The surface this binder covers is mostly helical. A helix near the target's N-terminus displays aliphatic side chains among polar and positively charged ones, and beside it other helical segments and a loop form a largely nonpolar patch. The target is a NifU-like protein involved in Fe-S cluster formation, from Puniceispirillum, and the sequence used may be one domain of it.

Target sequence: MDALYQKQILSLAHSARASTLDFTPAYTASCNNPVCGDRVTVSIAIKAEHISDINVAVKGCALCEAGAGLLLESARHEHLDRINALGTSLRAFLDTGNEDEKQPGDETSTQIQVFAPVKPISNRHKCVTLAFDAFDEAIGLFRADRDLVKSP

The binder is a 66-residue miniprotein that faces this surface with its β-strands.

Starting design: MSIEEKARRWARKNGFTKNIYLFDFPDVAVVLYDYEGKERFFYFFKKSLEVYELDDNNKLHFIDRL

This is the structural model for those sequences.
Amino acid sequence: MDALYQKQILSLAHSARASTLDFTPAYTASCNNPVCGDRVTVSIAIKAEHISDINVAVKGCALCEAGAGLLLESARHEHLDRINALGTSLRAFLDTGNEDEKQPGDETSTQIQVFAPVKPISNRHKCVTLAFDAFDEAIGLFRADRDLVKSP
Amino acid sequence: MSIEEKARRWARKNGFTKNIYLFDFPDVAVVLYDYEGKERFFYFFKKSLEVYELDDNNKLHFIDRL
């Protein structure tokens, strides 16, 4: 089990590294981990509160790239609230610090379980979640714009 | 010498010098080698200093010792 999860983590990291910005983003945000210097930039396009396209750019370790890879693979064509929920679930999963492999009953929970090998490496949890912090910031910009616009 | 440094040295010695990706988990360093879309995964165990490759059935096979 651990070997398969470790393989999947590196595959996610590789996917993030291969990502290129090939659309015009509506919102872009960056987050840094000041302890280790990791930086993630998330660029998104939104249509009807769904992520119509997404790009991640990472300057950091393989684990930071893997977290960004999860975001990249999970967000396309999904409702933005679902991705906020994924990030919340990922943070909670890492914070349990055990082999808790229960899933809440959908594919999103299975995707999070890939990071089970990171649970005991508490100083690396921020690496995994940094991309979701950047995503939350980008969505915050969208929500601020939406809230300023009133229906006619 | 760290297991990461040993794994990188092993990779160079065995011709895996480009398109490699490494992460240092608590018990094992894992290397992804991607050559023309064919991915190979090597596991460098910290206690035993043994090297394994993951096969298409997700089973580890011993291939070397550091």
């Amino acid at each position: 089990m651990d070997a398969l999860y470790q393989k999947q983590i590196l595959s996610l990291a590789h996917s993030a590294r291969a990502s290129t910005l090939d659309f015009t983003p509506a919102y872009t945000a960056s987050c840094n981990n000041p302890v280790c210097g990791d930086r993630v930039t998330v660029s998104i396009a939104i249509k009807a509160e769904h992520i119509s396209d997404i790009n991640v750019a990472v300057k950091g370790c393989a684990l930071c790239e893997a977290g960004a890879g999860l975001l990249l693979e999970s967000a396309r064509h999904e409702h933005l609230d679902r991705i906020n929920a994924l990030g919340t679930s990922l943070r909670a999963f890492l914070d349990t610090g055990n082999e808790d492999e229960k899933q809440p009953g959908d594919e999103t929970s299975t995707q999070i379980q890939v990071f089970a090998p990171v649970k005991p490496i508490s100083n690396r949890h921020k690496c995994v979640t940094l991309a979701f912090d950047a995503f939350d910031e980008a969505i915050g910009l969208f929500r601020a714009d939406r809230d300023l616009v009133k229906s006619p | 010498m760290s297991i990461e440094e040993k794994a990188r040295r092993w990779a160079r010695k065995n011709g895996f010098t480009k398109n490699i990706y490494l992460f240092d988990f608590p018990d094992v360093a894992v290397v992804l080698y991607d050559y023309e879309g064919k991915e190979r995964f090597f596991y460098f165990f910290k206690k035993s200093l043994e090297v394994y490759e993951l096969d298409d059935n997700n089973k580890l096979h011993f291939i070397d010792r550091l």

All structures and outcomes here are computed, not measured: changes in binding reflect how a structure prediction model rates each variant's interface. Each round applies one or two substitutions to the current lead, the best design so far.

Round 1 pairs Tyr21Phe with Leu60Met. On the binder's first strand, Tyr21 lies against target Ala13, Arg17, Ala62 and Glu65 and hydrogen-bonds to that glutamate. Leu60, on the fifth strand, touches target Ala3. The variant is a far poorer predicted binder than the starting design, and the model cannot place it reliably. Phenylalanine keeps the bulky ring without the hydroxyl that can bond to the glutamate, a plausible cost, although the methionine may share the blame.

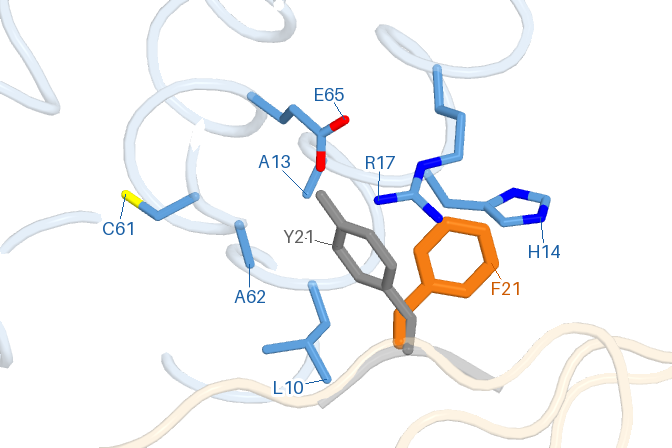
Tyr21Phe laid onto the earlier pose near target Ala13, Arg17, Ala62 and Glu65, with the old side chain gray, the new one orange and target residues blue. Here and below, any dashes link polar atoms that lie close in one sampled model; the text counts only contacts that most of the models share.

Round 2 combines Asp34His on the second strand with Asn58Thr on the fifth. Binder Asp34 hydrogen-bonds to target His14, and binder Asn58 to target Lys7. The calculation disfavors the pair and yields no trustworthy arrangement of the complex. Either bond could suffer, since histidine removes a negative charge and threonine has a shorter reach than asparagine.

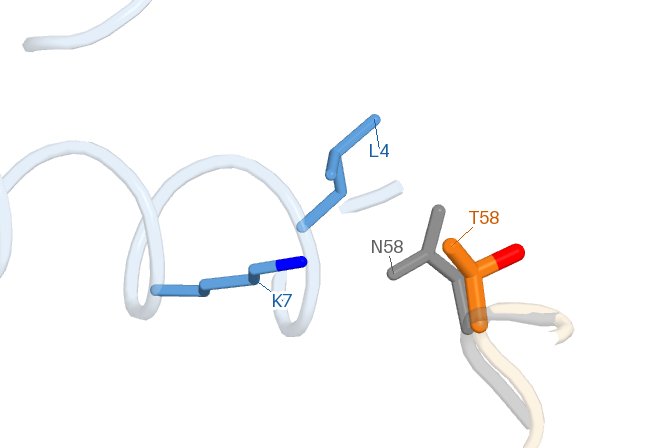
Asn58Thr laid onto the earlier pose, with target Leu4 and Lys7.

Round 3 tries Val30Ile on the binder's second strand, where valine nestles against target Gln6 and Leu10. This variant underperforms in silico. Its contacts are uncertain, but isoleucine is only one carbon larger than valine, which suggests there is little spare room against the helix.

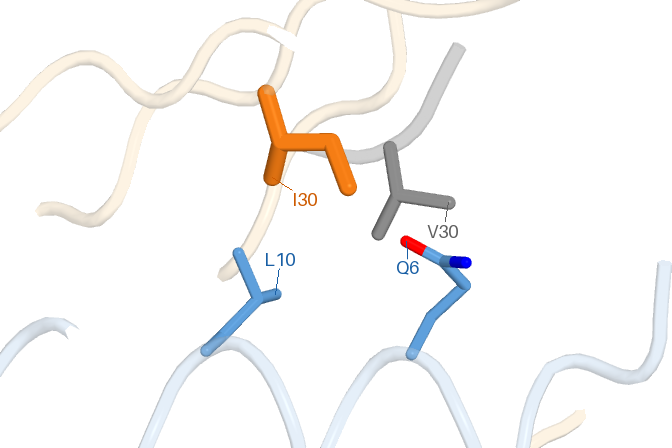
Val30Ile beside target Gln6 and Leu10.

In round 4 the substitution is Tyr43Leu, on the third strand. The tyrosine touches target Ala3 and Gln6 and hydrogen-bonds to the alanine's backbone. The result is a much poorer predicted binder with no dependable pose. Leucine is shorter and has no hydroxyl, so it probably leaves the beginning of the target helix unanchored.

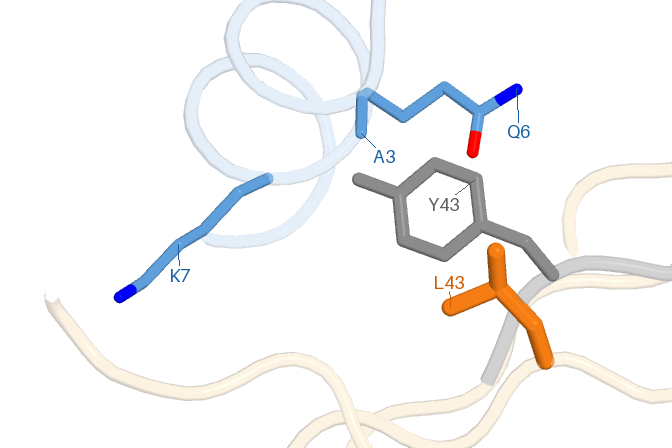
Tyr43Leu with target Ala3, Gln6 and Lys7.

Round 5, still on the starting design, makes Tyr21Ser, replacing the ring that lies against target Ala13, Arg17, Ala62 and Glu65. The variant outperforms the start in silico and becomes the current lead. Binder Ser21 hydrogen-bonds to target Arg17, and the backbone of binder Ile20 gains a bond to the same arginine. Removing the ring may let the arginine approach the strand. A residue with many contacts is therefore not necessarily the best occupant of its site.

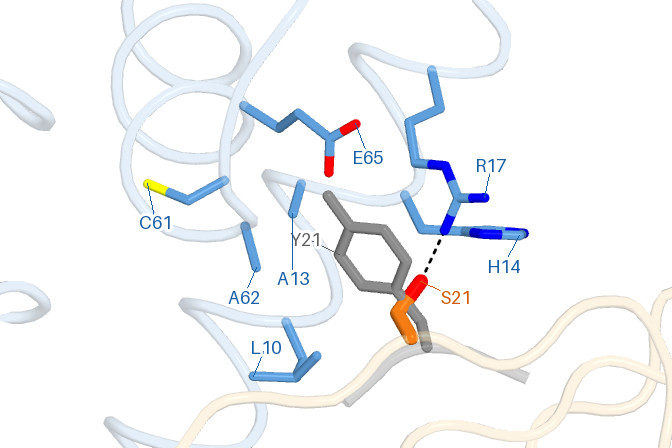
Tyr21Ser among target Ala13, His14, Arg17, Ala62 and Glu65.

Round 6 introduces Glu39Leu on the third strand, where the glutamate only grazes target Ser11 and His14. The calculation favors it, and it is carried forward along with the serine. Binder Leu39 rests on target Ser11 and the pose shifts. Binder Ser21 now touches and hydrogen-bonds to target His14, the backbone bond to target Arg17 passes from binder Ile20 to Leu22, and binder Phe23 leaves target Leu63 and Arg124. Leucine is likely easier to bury at this rim than a carboxylate, though the gain may owe something to the wider rearrangement.

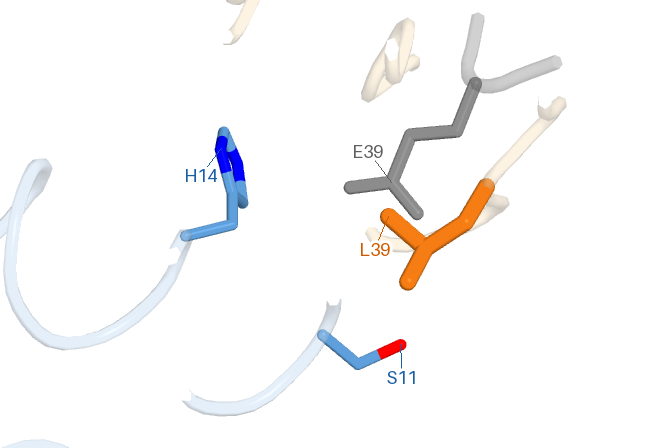
Glu39Leu next to target Ser11 and His14.

Round 7 brings Phe23Gln together with Asp34Tyr. In the current lead, first-strand Phe23 contacts target Leu10, Ala13, Arg17 and Ala62, while binder Asp34 bonds to target His14. The pair is strongly disfavored by the calculation, and its placement is unresolved. A polar amide on a mostly nonpolar patch and a large ring in place of a small carboxylate could each do harm, and this round cannot separate them.

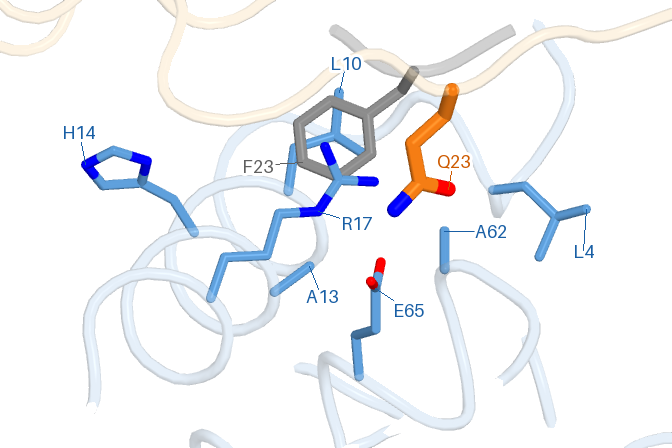
Phe23Gln laid onto the earlier pose, near target Leu10, Ala13, Arg17 and Ala62.

Round 8 tests Asp27Ser in a binder loop, where the aspartate just brushes target Tyr5. The variant underperforms by a wide margin in silico. The serine makes no lasting contact with the target, the pose shifts, and binder Phe25 loses its contact with target Tyr5. These small changes do not readily explain so large a drop; perhaps the aspartate helps shape the loop.

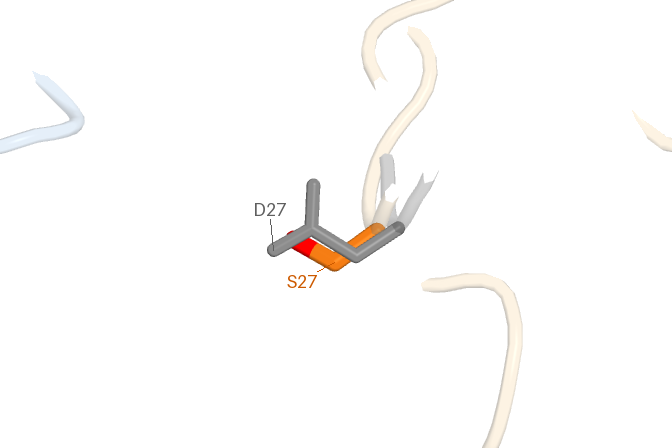
Asp27Ser, with the old binder laid onto the new pose and no target residue near enough to draw.

Round 9 changes two first-strand rings, with Phe23Lys and Phe25Tyr. Both phenylalanines touch target Leu10 and Ala62; the first also reaches target Ala13 and Arg17, and the second target Tyr5. This is a far poorer predicted binder, for which no clear docking emerges. One substitution adds a charge near the target's arginine and the other adds a hydroxyl, so either could make this nonpolar stretch harder to bury.

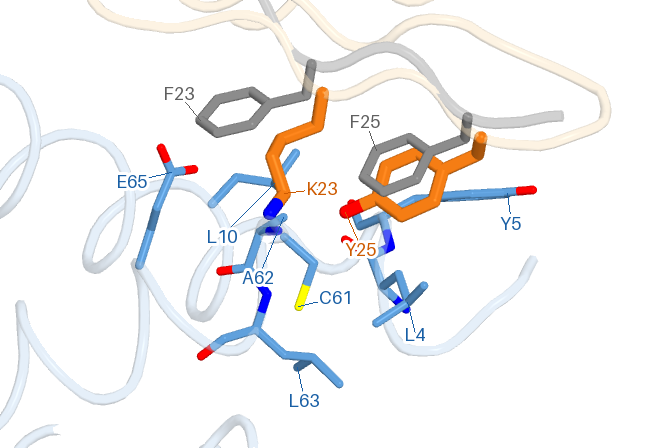
Phe23Lys and Phe25Tyr laid onto the earlier pose, with target Tyr5, Leu10, Ala62 and Leu63.

Round 10 makes Ile20Pro, at a first-strand position with no persistent target contact in the current lead. The calculation strongly disfavors it. Proline does not engage the target either, and binder Leu39 even gains a contact with target His14, so the contacts do not account for the result. Proline lacks a backbone NH and restricts the chain's geometry, which may distort the strand.

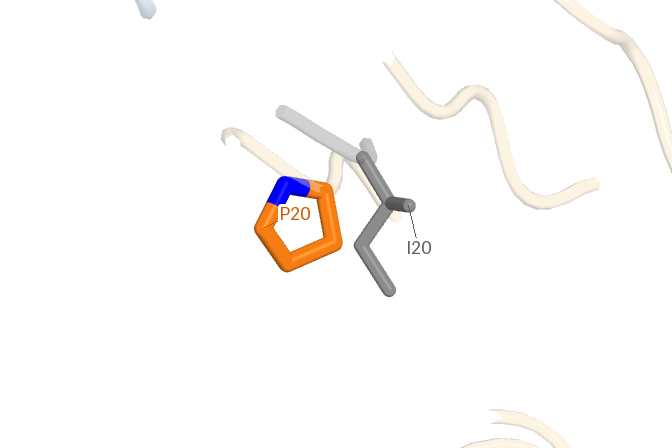
Ile20Pro, with no target residue close enough to be drawn.

Round 11 couples Ser21Ile with Leu54Met. Binder Ser21 touches target His14 and Arg17 and hydrogen-bonds to the histidine, while Leu54 on the fourth strand lies against target Lys7. The variant is a far better predicted binder and takes over as the current lead. Binder Ile21 fits against target Leu10, Ala13, His14 and Arg17, and binder Met54 spans target Ala3 and Lys7. As the pose shifts, the backbone bond to target Arg17 returns from binder Leu22 to Ile20, and binder Phe23 trades target Leu10 and Ala13 for Leu63 and Arg124.

Isoleucine suits a β-strand and plausibly covers more of the helix than serine without the bulk of a ring, while flexible methionine extends the packing toward the helix's other end. Because they arrive together, neither can be credited alone.

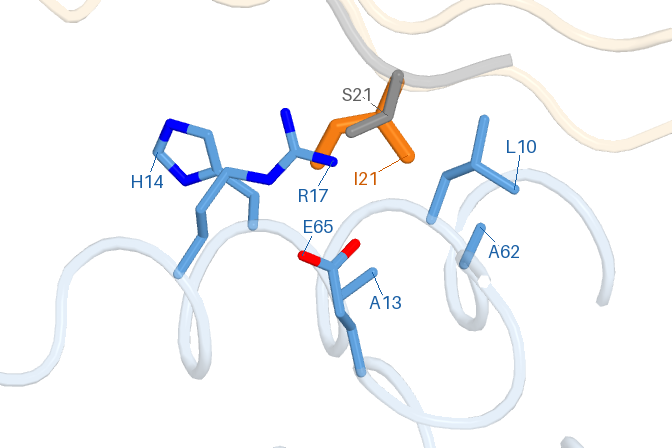
Ser21Ile, with the old binder laid onto the new pose, among target Leu10, Ala13, His14 and Arg17.

Round 12 tries Leu32Ile on the second strand, where leucine sits against target Leu10 and His14. It falls far short of the current lead in silico, and the model finds no convincing pose. The two side chains are isomers, so shape is the likely issue: branching nearer the backbone may spoil the fit against the helix.

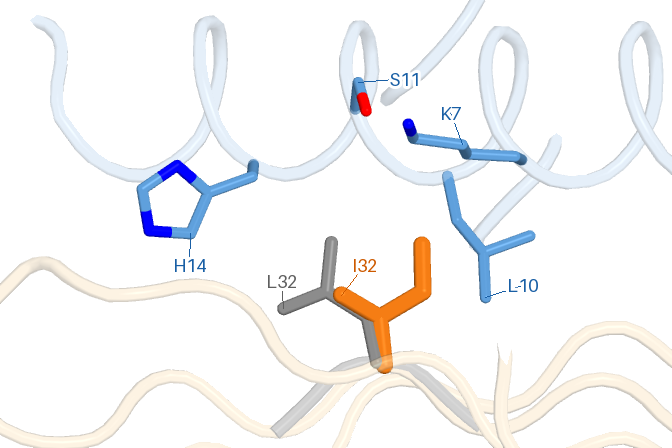
Leu32Ile laid onto the earlier pose, with target Lys7, Leu10, Ser11 and His14.

Round 13 joins Phe23Met to Pro26Ile. Binder Phe23 now rests on target Ala62, Leu63 and Arg124, and Pro26, in the binder loop that follows, meets target Ile121. The variant is heavily disfavored by the calculation, leaving no reliable contacts to inspect. Both replacements are nonpolar, so hydrophobicity alone seems insufficient. The flat ring, the proline's hold on the loop, or both may matter.

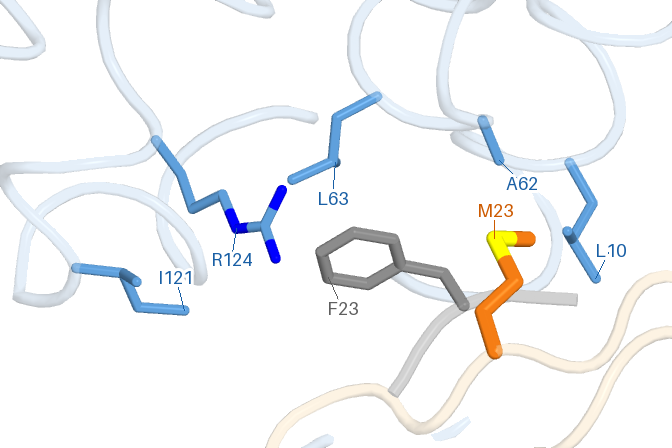
Phe23Met near target Ala62, Leu63, Ile121 and Arg124.

In round 14, Phe25Trp replaces a binder ring surrounded by target Gln6, Ile9, Leu10 and Pro117. The outcome is a much poorer predicted binder whose position on the target is uncertain. The site, between the N-terminal helix and a later helical segment, is probably too tight for tryptophan's larger ring system.

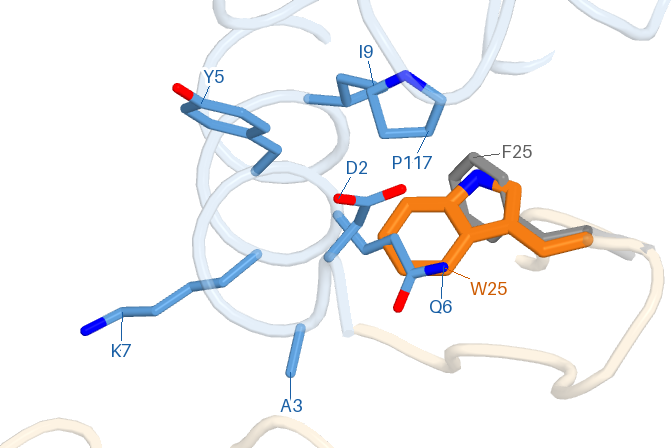
Phe25Trp laid onto the earlier pose, with target Tyr5, Gln6, Ile9 and Pro117.

Round 15 tests Phe45Leu, on the third strand, where phenylalanine has no consistent contact with the target. The variant performs about the same in silico, and the current lead is kept. Leucine likewise stays clear of the target, which fits a position that contributes little to the interface.

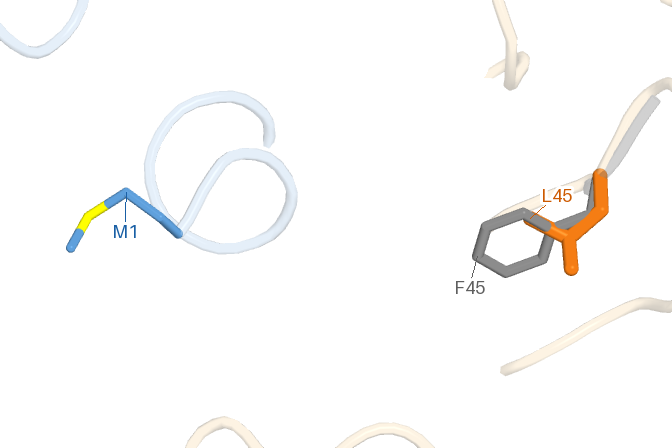
Phe45Leu with target Met1.

Round 16 makes Leu39Phe, where the binder's leucine now leans on target His14. The calculation strongly disfavors the change and does not settle on a pose. Phenylalanine preserves the nonpolar character, but its broad, rigid ring may not fit beside the histidine.

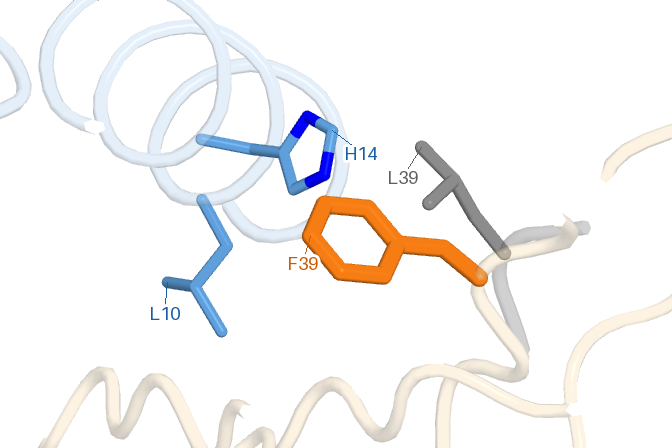
Leu39Phe laid onto the earlier pose, beside target Leu10 and His14.

Round 17 replaces the same leucine against target His14, this time with Leu39Asp. The variant greatly underperforms in silico, and its contacts cannot be assigned. Leucine has now fared better here than glutamate, aspartate and phenylalanine, suggesting a preference for a medium-sized aliphatic group. Although binder Asp34 bonds to this histidine, a second carboxylate nearby may be costly to bury or may repel the first.

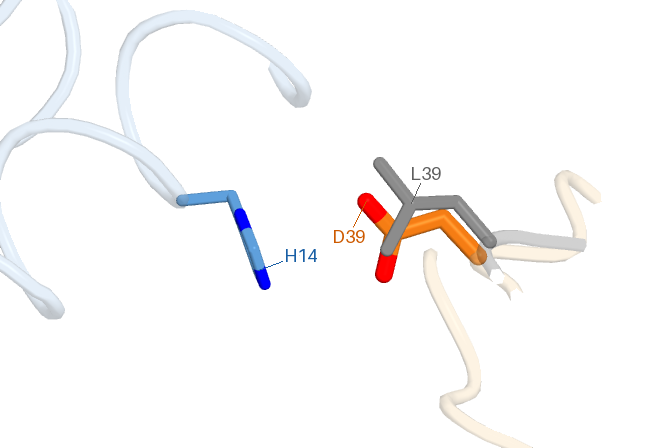
Leu39Asp laid onto the earlier pose, beside target His14.

Round 18 introduces Val30Asp at the second-strand valine that touches target Gln6 and Leu10. It is a far poorer predicted binder, without a credible docked structure. Aspartate would press a charge against the target's leucine and is also a weak strand former. Taken with the milder loss for isoleucine, this suggests that the site needs something both small and nonpolar.

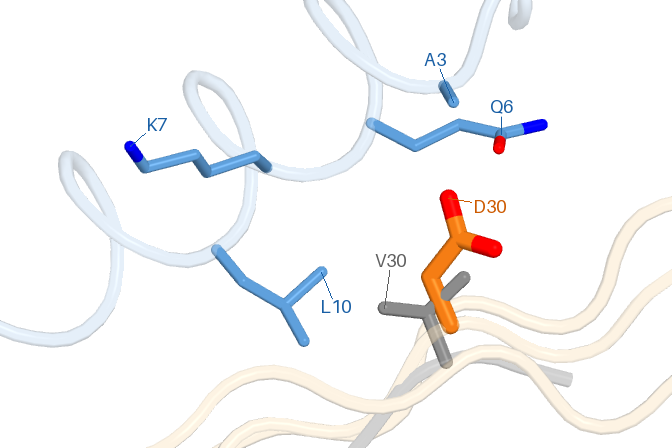
Val30Asp laid onto the earlier pose, with target Ala3, Gln6, Lys7 and Leu10.

Round 19 combines Ile20Leu with Ile21Tyr. Binder Ile20 bonds through its backbone to target Arg17, and binder Ile21 covers target Leu10, Ala13, His14 and Arg17. The pair is strongly disfavored by the calculation, and no firm pose results. The returning tyrosine may crowd the helix, in keeping with the gain when serine replaced it, but the neighboring leucine could also unsettle the strand.

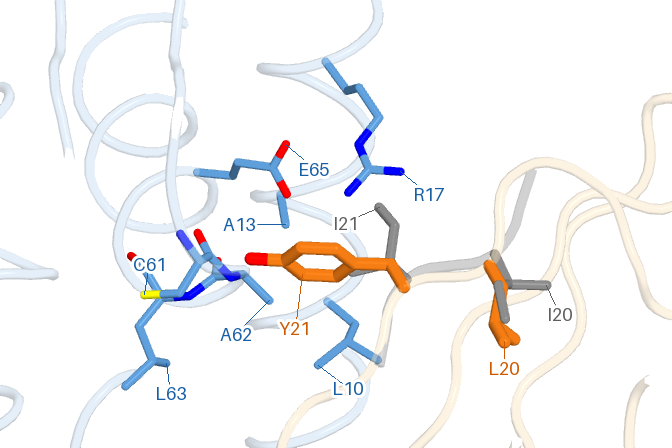
Ile21Tyr and Ile20Leu laid onto the earlier pose, near target Leu10, Ala13, Arg17, Ala62 and Glu65.

The best design overall is the one from round 11, which differs from the start by Tyr21Ile, Glu39Leu and Leu54Met. It is a far better predicted binder than the starting design, and its interface is modelled with confidence.

Final design: MSIEEKARRWARKNGFTKNIILFDFPDVAVVLYDYEGKLRFFYFFKKSLEVYEMDDNNKLHFIDRL

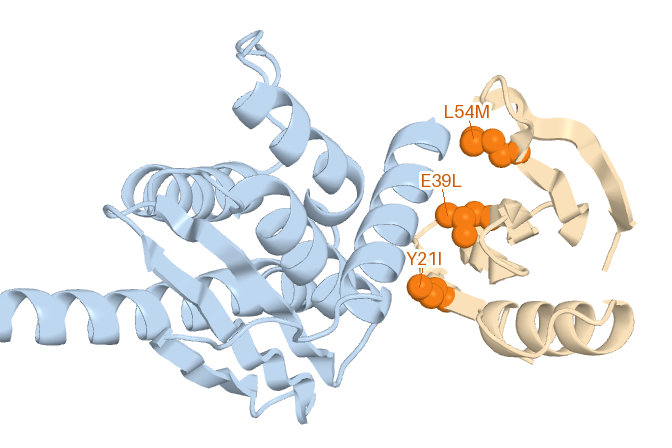
The whole final complex, with the target pale blue, the binder pale orange and the side chains that differ from the start as orange spheres.

Against this target, the predictions favor a sheet that lays closely fitted aliphatic side chains along the N-terminal helix. Binder Ile21, Val30 and Leu32 gather around target Leu10, binder Leu39 meets target His14, and binder Met54 covers target Ala3 and Lys7, with the evidence for positions 21 and 54 resting partly on a joint substitution. Next to these, the favored design keeps binder Phe23 on target Ala62, Leu63 and Arg124, binder Phe25 between the helix and target Pro117, and binder Pro26 on target Ile121.

Hydrogen bonds border this nonpolar center. They run from binder Tyr43 to the backbone of target Ala3, from binder Asn58 to target Lys7, from binder Asp34 to target His14, and from the backbone of binder Ile20 to target Arg17. Binder positions 23, 26, 34 and 58 are changed only alongside another residue, so their individual needs are less certain.

On the binder, the predictions argue against carboxylates at positions 30 and 39, aromatic rings at 39 and probably 21, extra bulk at 25 and 30, altered branching at 32, and leucine in place of the tyrosine at 43. They also favor keeping Asp27 and avoiding proline at 20, where the side chains have little direct contact with the target but may help hold the binding surface in shape.